The starting design is a 72-residue minibinder that lays two helices against ribosomal silencing factor RsfS from Desulfovibrionales.

Target: MEEKIEQIVTWLSDKKGTNIKALDVRGFSPLTETMIFVTARSAKHAQSLADEVMQKLAEKKWEFFGVEGMQAGQWVLVDCNDVIVHVFQDEMRSMYNVEGLYSKAEAMELPASVTAGEGK

Starting design: DKSDKIIEILIDFLRFIRYIVKRFYRRLKRLFERKKKSDGFPEEVKELVKDLFKELDDLIKEFIKAFQKVLR

Predicted complex (target, then binder):
């Protein structure tokens, strides 16, 4: 797993994002290489997750091309160039089923620290 | 109620479409800037456009399903 992807999913987990999934979308999307999906509990939480990613990208001097949907906090998209992070409130995640568009893409293994809370 | 939910879905969908178009434009711009000894350039552009339309088509189908859930 690439360091950038491993770090981003860890940042999201540390900020209590849930149901984190990373998909290798090369060959399935012309837009990027990896898509990360995470669930937020509220609009404020979605904004906090997106802010964390943006702040940490700046600290690492990693690419950040923009953010969409931040004010509404229902579906926040953080464009990290070769990685796109999708932050959804739970209802919107299931309703829009954006990750279902890439259901044939290979799901990447997440660090044990990220999945530890989900396994219990 | 249903009207408010439909509007929310439309706004989210339009925002994502705008984002896809912006990323596509950025990708095309990079292809043109690389210039030069590209012997596959027309085919690269053709494949990129084809992949974009396929992804948009799939997204539209999911958006219609979202509308159907609200109207139920």

The first helix crosses the target's strands at Trp75, Leu77 and Asp79. The second runs from the target's Pro30–Leu31 loop to its helical residues Met95 and Leu101. All structures and binding changes here are predicted, not measured. Each design is compared with the parent, the best design so far.

## Position 48

Leu48, on the second helix, grazes target Pro30. L48F: keep or toss, for predicted binding?

Either; it is about the same. The ring rests more fully on Pro30, to no evident benefit, and the parent stays.

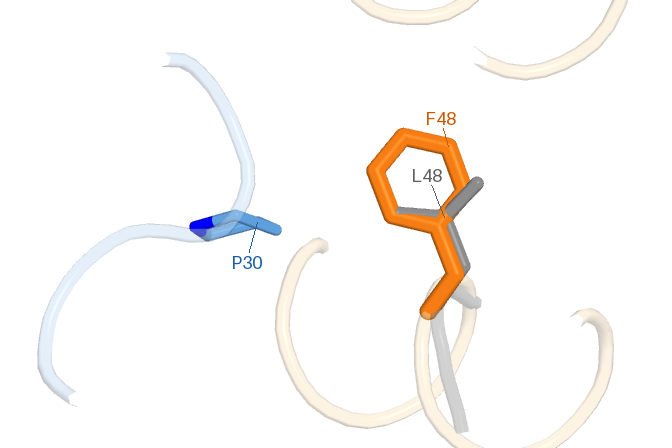
L48F beside target Pro30, with the old side chain gray, the new one orange and target residues blue. The close-ups each come from a single predicted structure, whose polar contacts are dashed; some don't hold up in repeat predictions, and the text doesn't count them.

## Positions 19, 23, 48 and 66

First-helix Tyr19 touches target Glu68, Leu77 and Ile84 and hydrogen-bonds to Asp79. Arg23 pairs with that aspartate and bonds to the target backbone at Leu31 and Asn81. On the second helix, Leu48 skims target Pro30 and Ala66 meets Met95. Is Y19H/R23K/L48F/A66V a weaker or stronger partner?

Stronger, by prediction, and it becomes the parent. His19 and Lys23 both hold Asp79, Phe48 covers Pro30, and Val66 also reaches target Tyr96. Binder Arg27 gains a salt bridge to target Glu33. No single substitution can be credited.

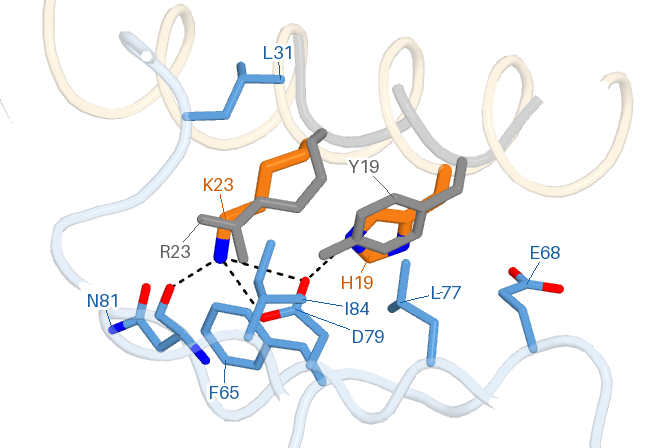
Y19H and R23K among target Leu31, Glu68, Leu77, Asp79 and Asn81.

## Position 63

Phe63, on the second helix, has no lasting target contact. How does F63V alter the interaction?

The predicted interaction is enhanced, and Val63 is carried forward. Valine makes no steady contact either, but binder Phe13 now meets target Trp75, and Lys23 gains target Phe65 and the Leu31 backbone. Removing bulk may let the helices settle differently.

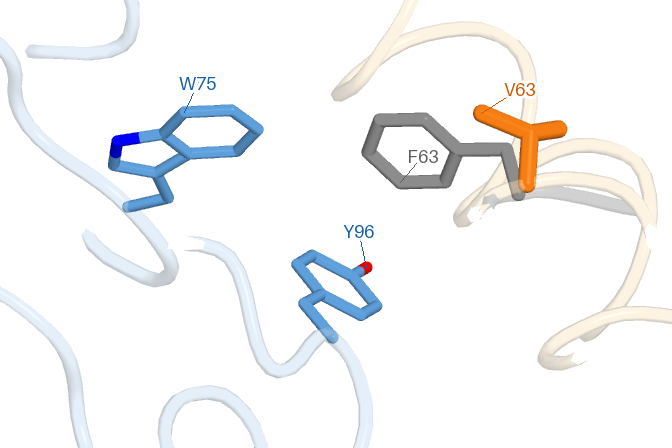
F63V, shown with target Trp75 and Tyr96.

## Positions 24 and 26

On the first helix, Phe24 brushes target Leu31 and Arg26 lies against Phe65. Does F24W/R26N hurt binding?

Yes, in the model, so the parent stays. Trp24 adds no real contact, Asn26 leaves Phe65, and binder Lys22 loses its salt bridge to target Glu68. Asparagine may be too short, though either substitution could be responsible.

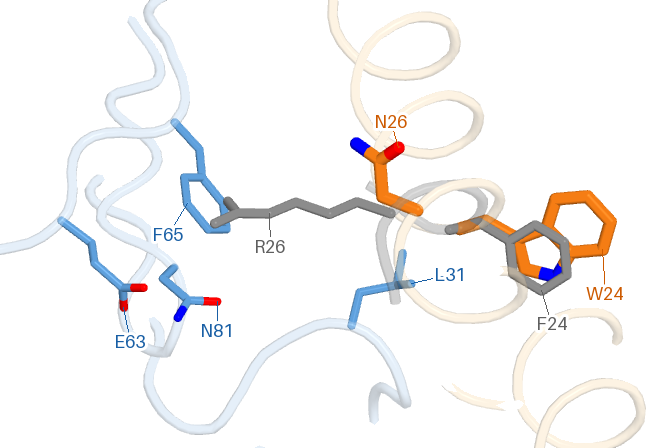
F24W and R26N near target Leu31 and Phe65.

## Position 27

First-helix Arg27 leans on target Leu31, bonds to the Pro30 and Leu31 backbone, and pairs with Glu33. True or false: R27K would cost some binding.

True; the predicted loss is large, and it is dropped. Lysine keeps only the Pro30 bond. In this parent, arginine's branched tip seems to secure the loop in a way a single amino group cannot.

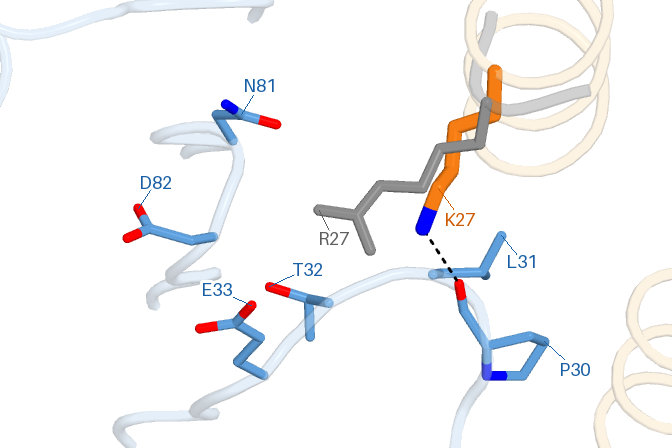
R27K beside target Pro30, Leu31 and Glu33.

## Position 9

Ile9, early in the first helix, rests on target Tyr96. Keep or toss I9V?

Either; computed binding is about level, and Ile9 stays. Valine still reaches Tyr96, so the extra carbon looks dispensable.

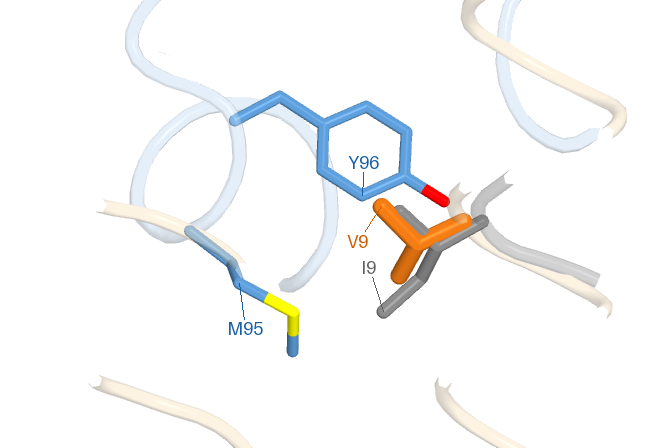
I9V beside target Met95 and Tyr96.

## Positions 15, 18, 27 and 62

On the first helix, Arg15 touches target Gly69, Arg18 pairs with Glu68, and Arg27 holds the Pro30–Glu33 loop. Second-helix Glu62 bonds to target Asn97 and touches Leu101. Is R15M/R18P/R27K/E62Q a weaker or stronger partner?

Weaker, the model suggests, and it is set aside. Met15 keeps Gly69 and Gln62 bonds to the target's Tyr96 backbone, but Pro18 loses Glu68 and Lys27 retains only its touch on Leu31. Proline may also strain the helix; the blame cannot be divided.

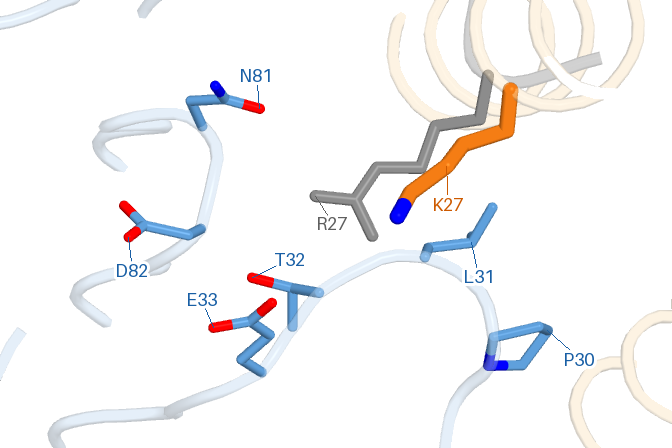
R27K, one of this design's substitutions, near target Pro30, Leu31 and Glu33.

## Positions 5 and 9

First-helix Lys5 lies against target Met95, and Ile9 against Tyr96. How does K5I/I9V alter the interaction?

It leaves the predicted interaction much as it was, and the parent stays. Val9 holds Tyr96 while Ile5 lets go of Met95, suggesting that contact matters little.

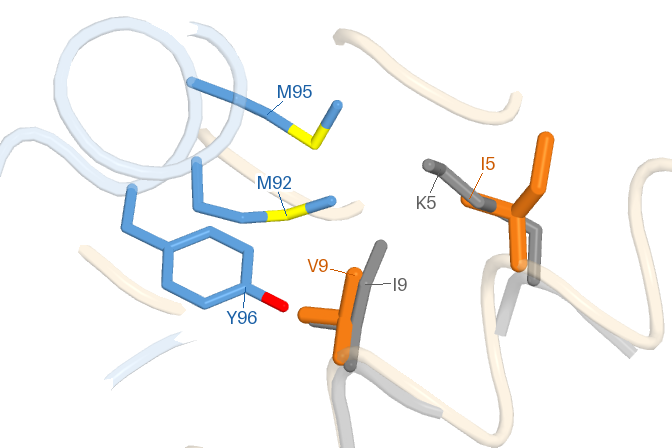
K5I and I9V near target Met95 and Tyr96.

## Position 9 again

Ile9 sits against target Tyr96. Does I9L hurt binding?

Yes, the computed loss is large, and Ile9 remains. Leucine still touches Tyr96, though binder Lys69 loses a bond to the target's Met95 backbone. The contacts hardly explain so much; perhaps the site prefers branching next to the backbone, as in isoleucine and valine.

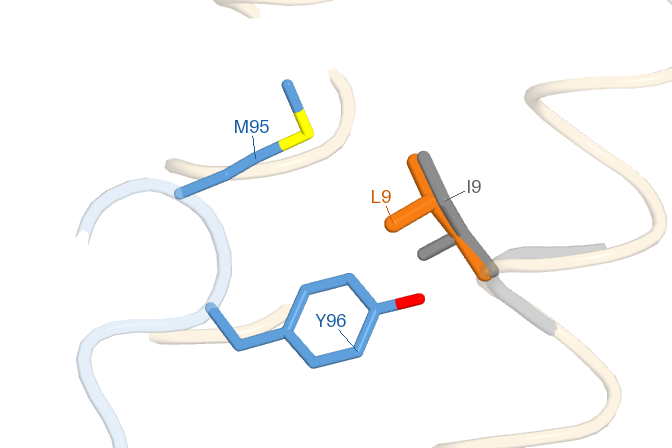
I9L beside target Met95 and Tyr96.

## Position 16

Phe16, midway along the first helix, nestles against target Trp75, Leu77 and His86. True or false: F16L would give up some binding.

True; predicted binding falls sharply, and it is discarded. Leucine reaches only Trp75. A broad, flat ring is probably needed to span this patch of sheet.

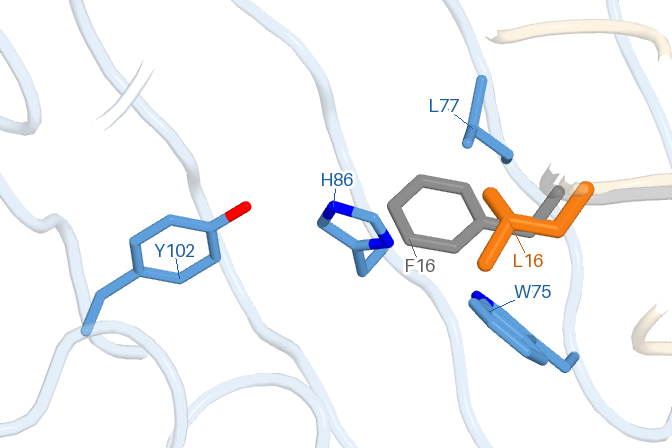
F16L facing target Trp75, Leu77 and His86.

## Position 48 again

In the parent, Phe48 covers target Pro30 and Leu31. F48I: keep or toss?

Toss; modelled binding worsens. Isoleucine loses both contacts, and binder Arg27 and Leu52 slip off Leu31. Since leucine matched phenylalanine in the starting design, shape may matter here as much as size.

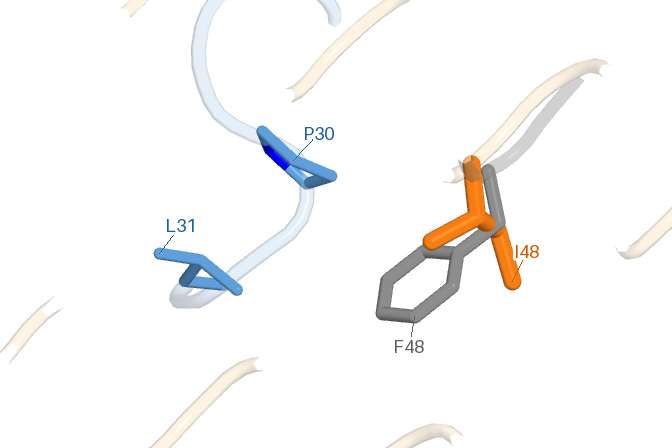
F48I near target Pro30 and Leu31.

## Positions 9 and 18

Ile9 contacts target Tyr96, and Arg18 forms a salt bridge with Glu68. Does I9V/R18N make a weaker or stronger partner?

Neither, by prediction, so the parent stands. Val9 keeps Tyr96 and Asn18 gives up Glu68. That salt bridge appears expendable, perhaps because water competes for the charges.

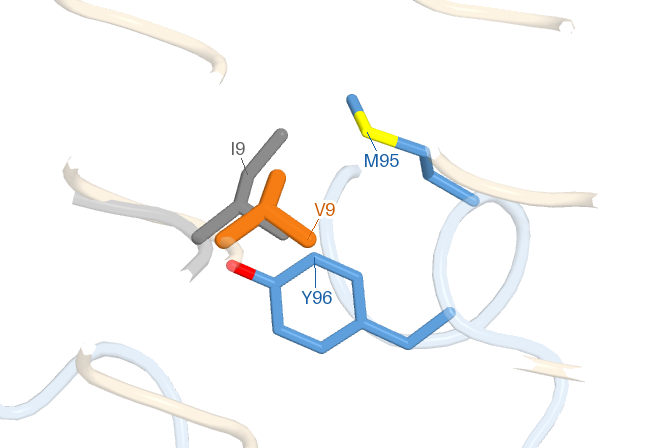
I9V, from the paired substitution, beside target Met95 and Tyr96.

## Positions 8, 24, 48 and 51

First-helix Glu8 skims target Gln74 and Tyr96, and Phe24 skims Leu31. Phe48 covers target Pro30 and Leu31, while second-helix Asp51 touches Pro30. How does E8I/F24S/F48D/D51N alter the interaction?

The predicted interaction is greatly diminished, and the design is dropped. Ile8 and Ser24 make only glancing contact, while Asp48 and Asn51 leave the loop. A charge facing nonpolar Pro30 and Leu31 is a plausible cause, but is not isolated.

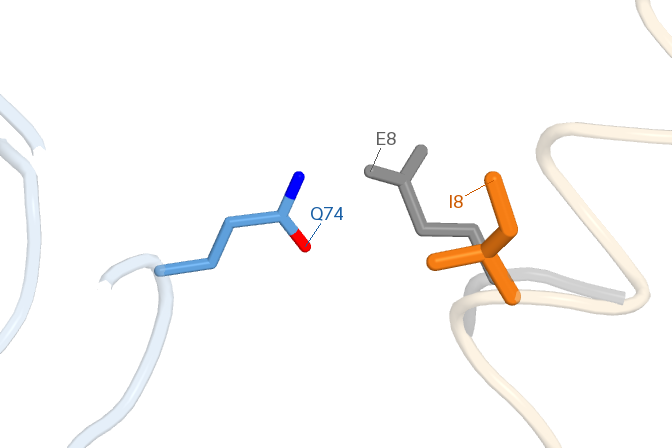
E8I, one of this design's substitutions, near target Gln74.

## Position 8

Glu8 only brushes target Gln74 and Tyr96. Does E8W hurt binding?

Yes, severely by prediction, and Glu8 stays. The model cannot place this binder reliably, so contacts offer no explanation. A bulky ring might crowd the edge of the interface.

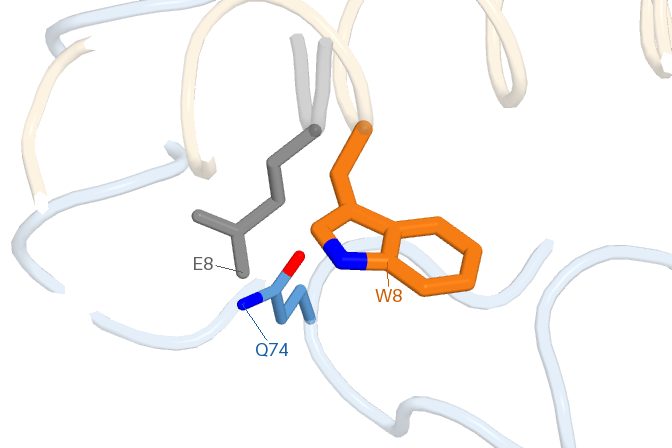
E8W near target Gln74.

## Position 62

Glu62 hydrogen-bonds to target Asn97 and lies against Leu101. True or false: E62Q would cost some binding.

False; it gains predicted binding and becomes the parent. Gln62 keeps Leu101 and trades Asn97 for the Tyr96 backbone, while binder Phe13 reaches target Val98. An amide can donate a hydrogen bond to a backbone carbonyl, which charged glutamate cannot, and this may explain the gain.

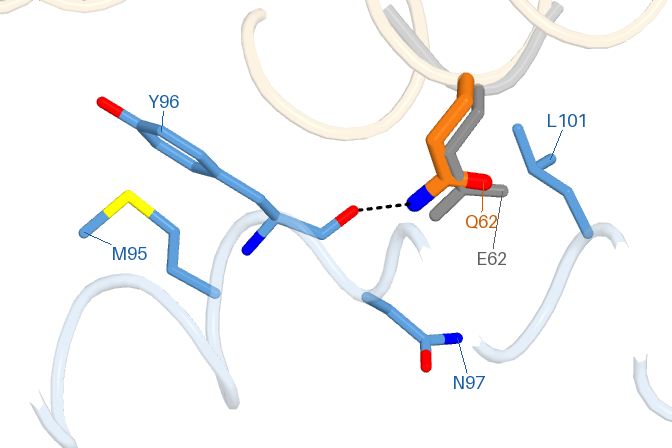
E62Q among target Tyr96, Asn97 and Leu101.

## Positions 27 and 52

Arg27 now bonds to target Asn81 and the Leu31 backbone and pairs with Glu33. Second-helix Leu52 touches Leu31. Keep or toss R27K/L52F?

Keep; computed binding improves, making this the parent. Lys27 sheds those polar links, but it and Phe52 both rest on Leu31, and binder His19 gains a bond to target Glu68. R27K alone was costly in an earlier parent, so the larger ring may compensate, though L52F is not tested alone.

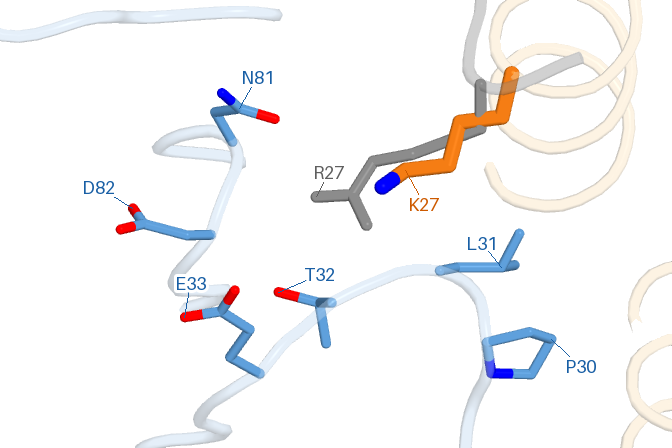
R27K, from the paired substitution, beside target Leu31, Glu33 and Asn81.

## Positions 15 and 59

Arg15 touches target Gly69, and second-helix Leu59 rests on Leu101. Is R15M/L59I a weaker or stronger partner?

Apparently neither, in the model, and the parent stays. Met15 shifts to target Glu68 and Trp75, while Ile59 nearly loses Leu101. The effects may cancel, or both may be small.

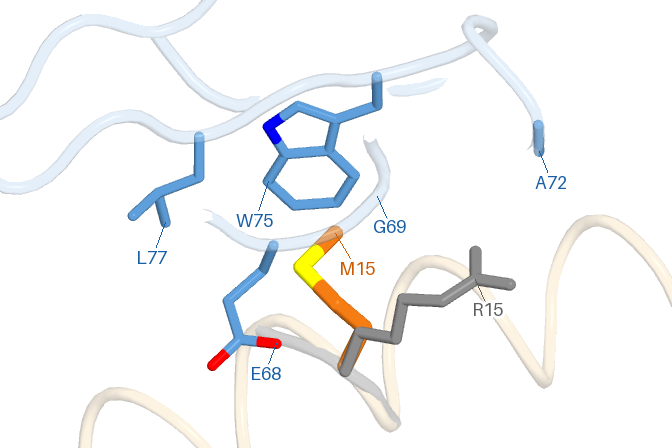
R15M near target Glu68, Gly69 and Trp75.

## The resulting binder

The best design carries Y19H/R23K/R27K/L48F/L52F/E62Q/F63V/A66V. Its interface is confidently modelled, and its predicted binding is far better than the start's.

Final design: DKSDKIIEILIDFLRFIRHIVKKFYRKLKRLFERKKKSDGFPEEVKEFVKDFFKELDDLIKQVIKVFQKVLR

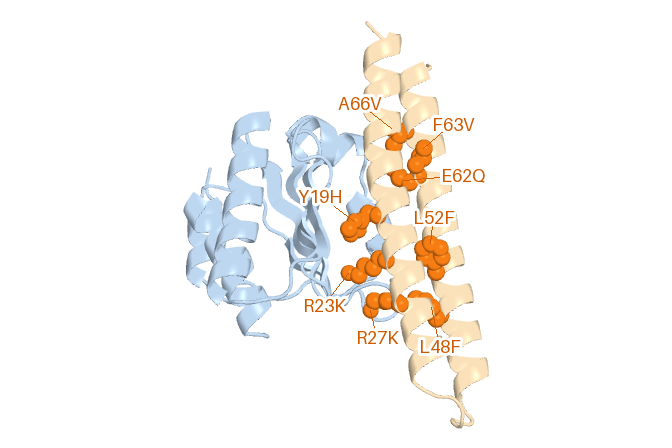
The whole final complex, with the target pale blue, the binder pale orange and the changed side chains as orange spheres.

Against RsfS, the predictions favor an aromatic ring at binder position 16, spanning target Trp75, Leu77 and His86, and isoleucine or valine at 9, against Tyr96. They favor nonpolar cover for the target's Pro30–Leu31 loop, supplied here by Phe48 and Phe52. Glutamine is preferred to glutamate at 62, and valine to phenylalanine at 63, away from direct contact. Target Asp79 stays engaged by a hydrogen-bonding residue at 19 and a positive one at 23, though neither is tested alone. The contacts made by binder positions 5 and 18 look more forgiving.

The predictions disfavor leucine at 9 or 16, tryptophan at 8, and isoleucine or, less certainly, aspartate at 48. They also advise keeping arginine at 27 unless other changes make up for it, as Phe52 may do.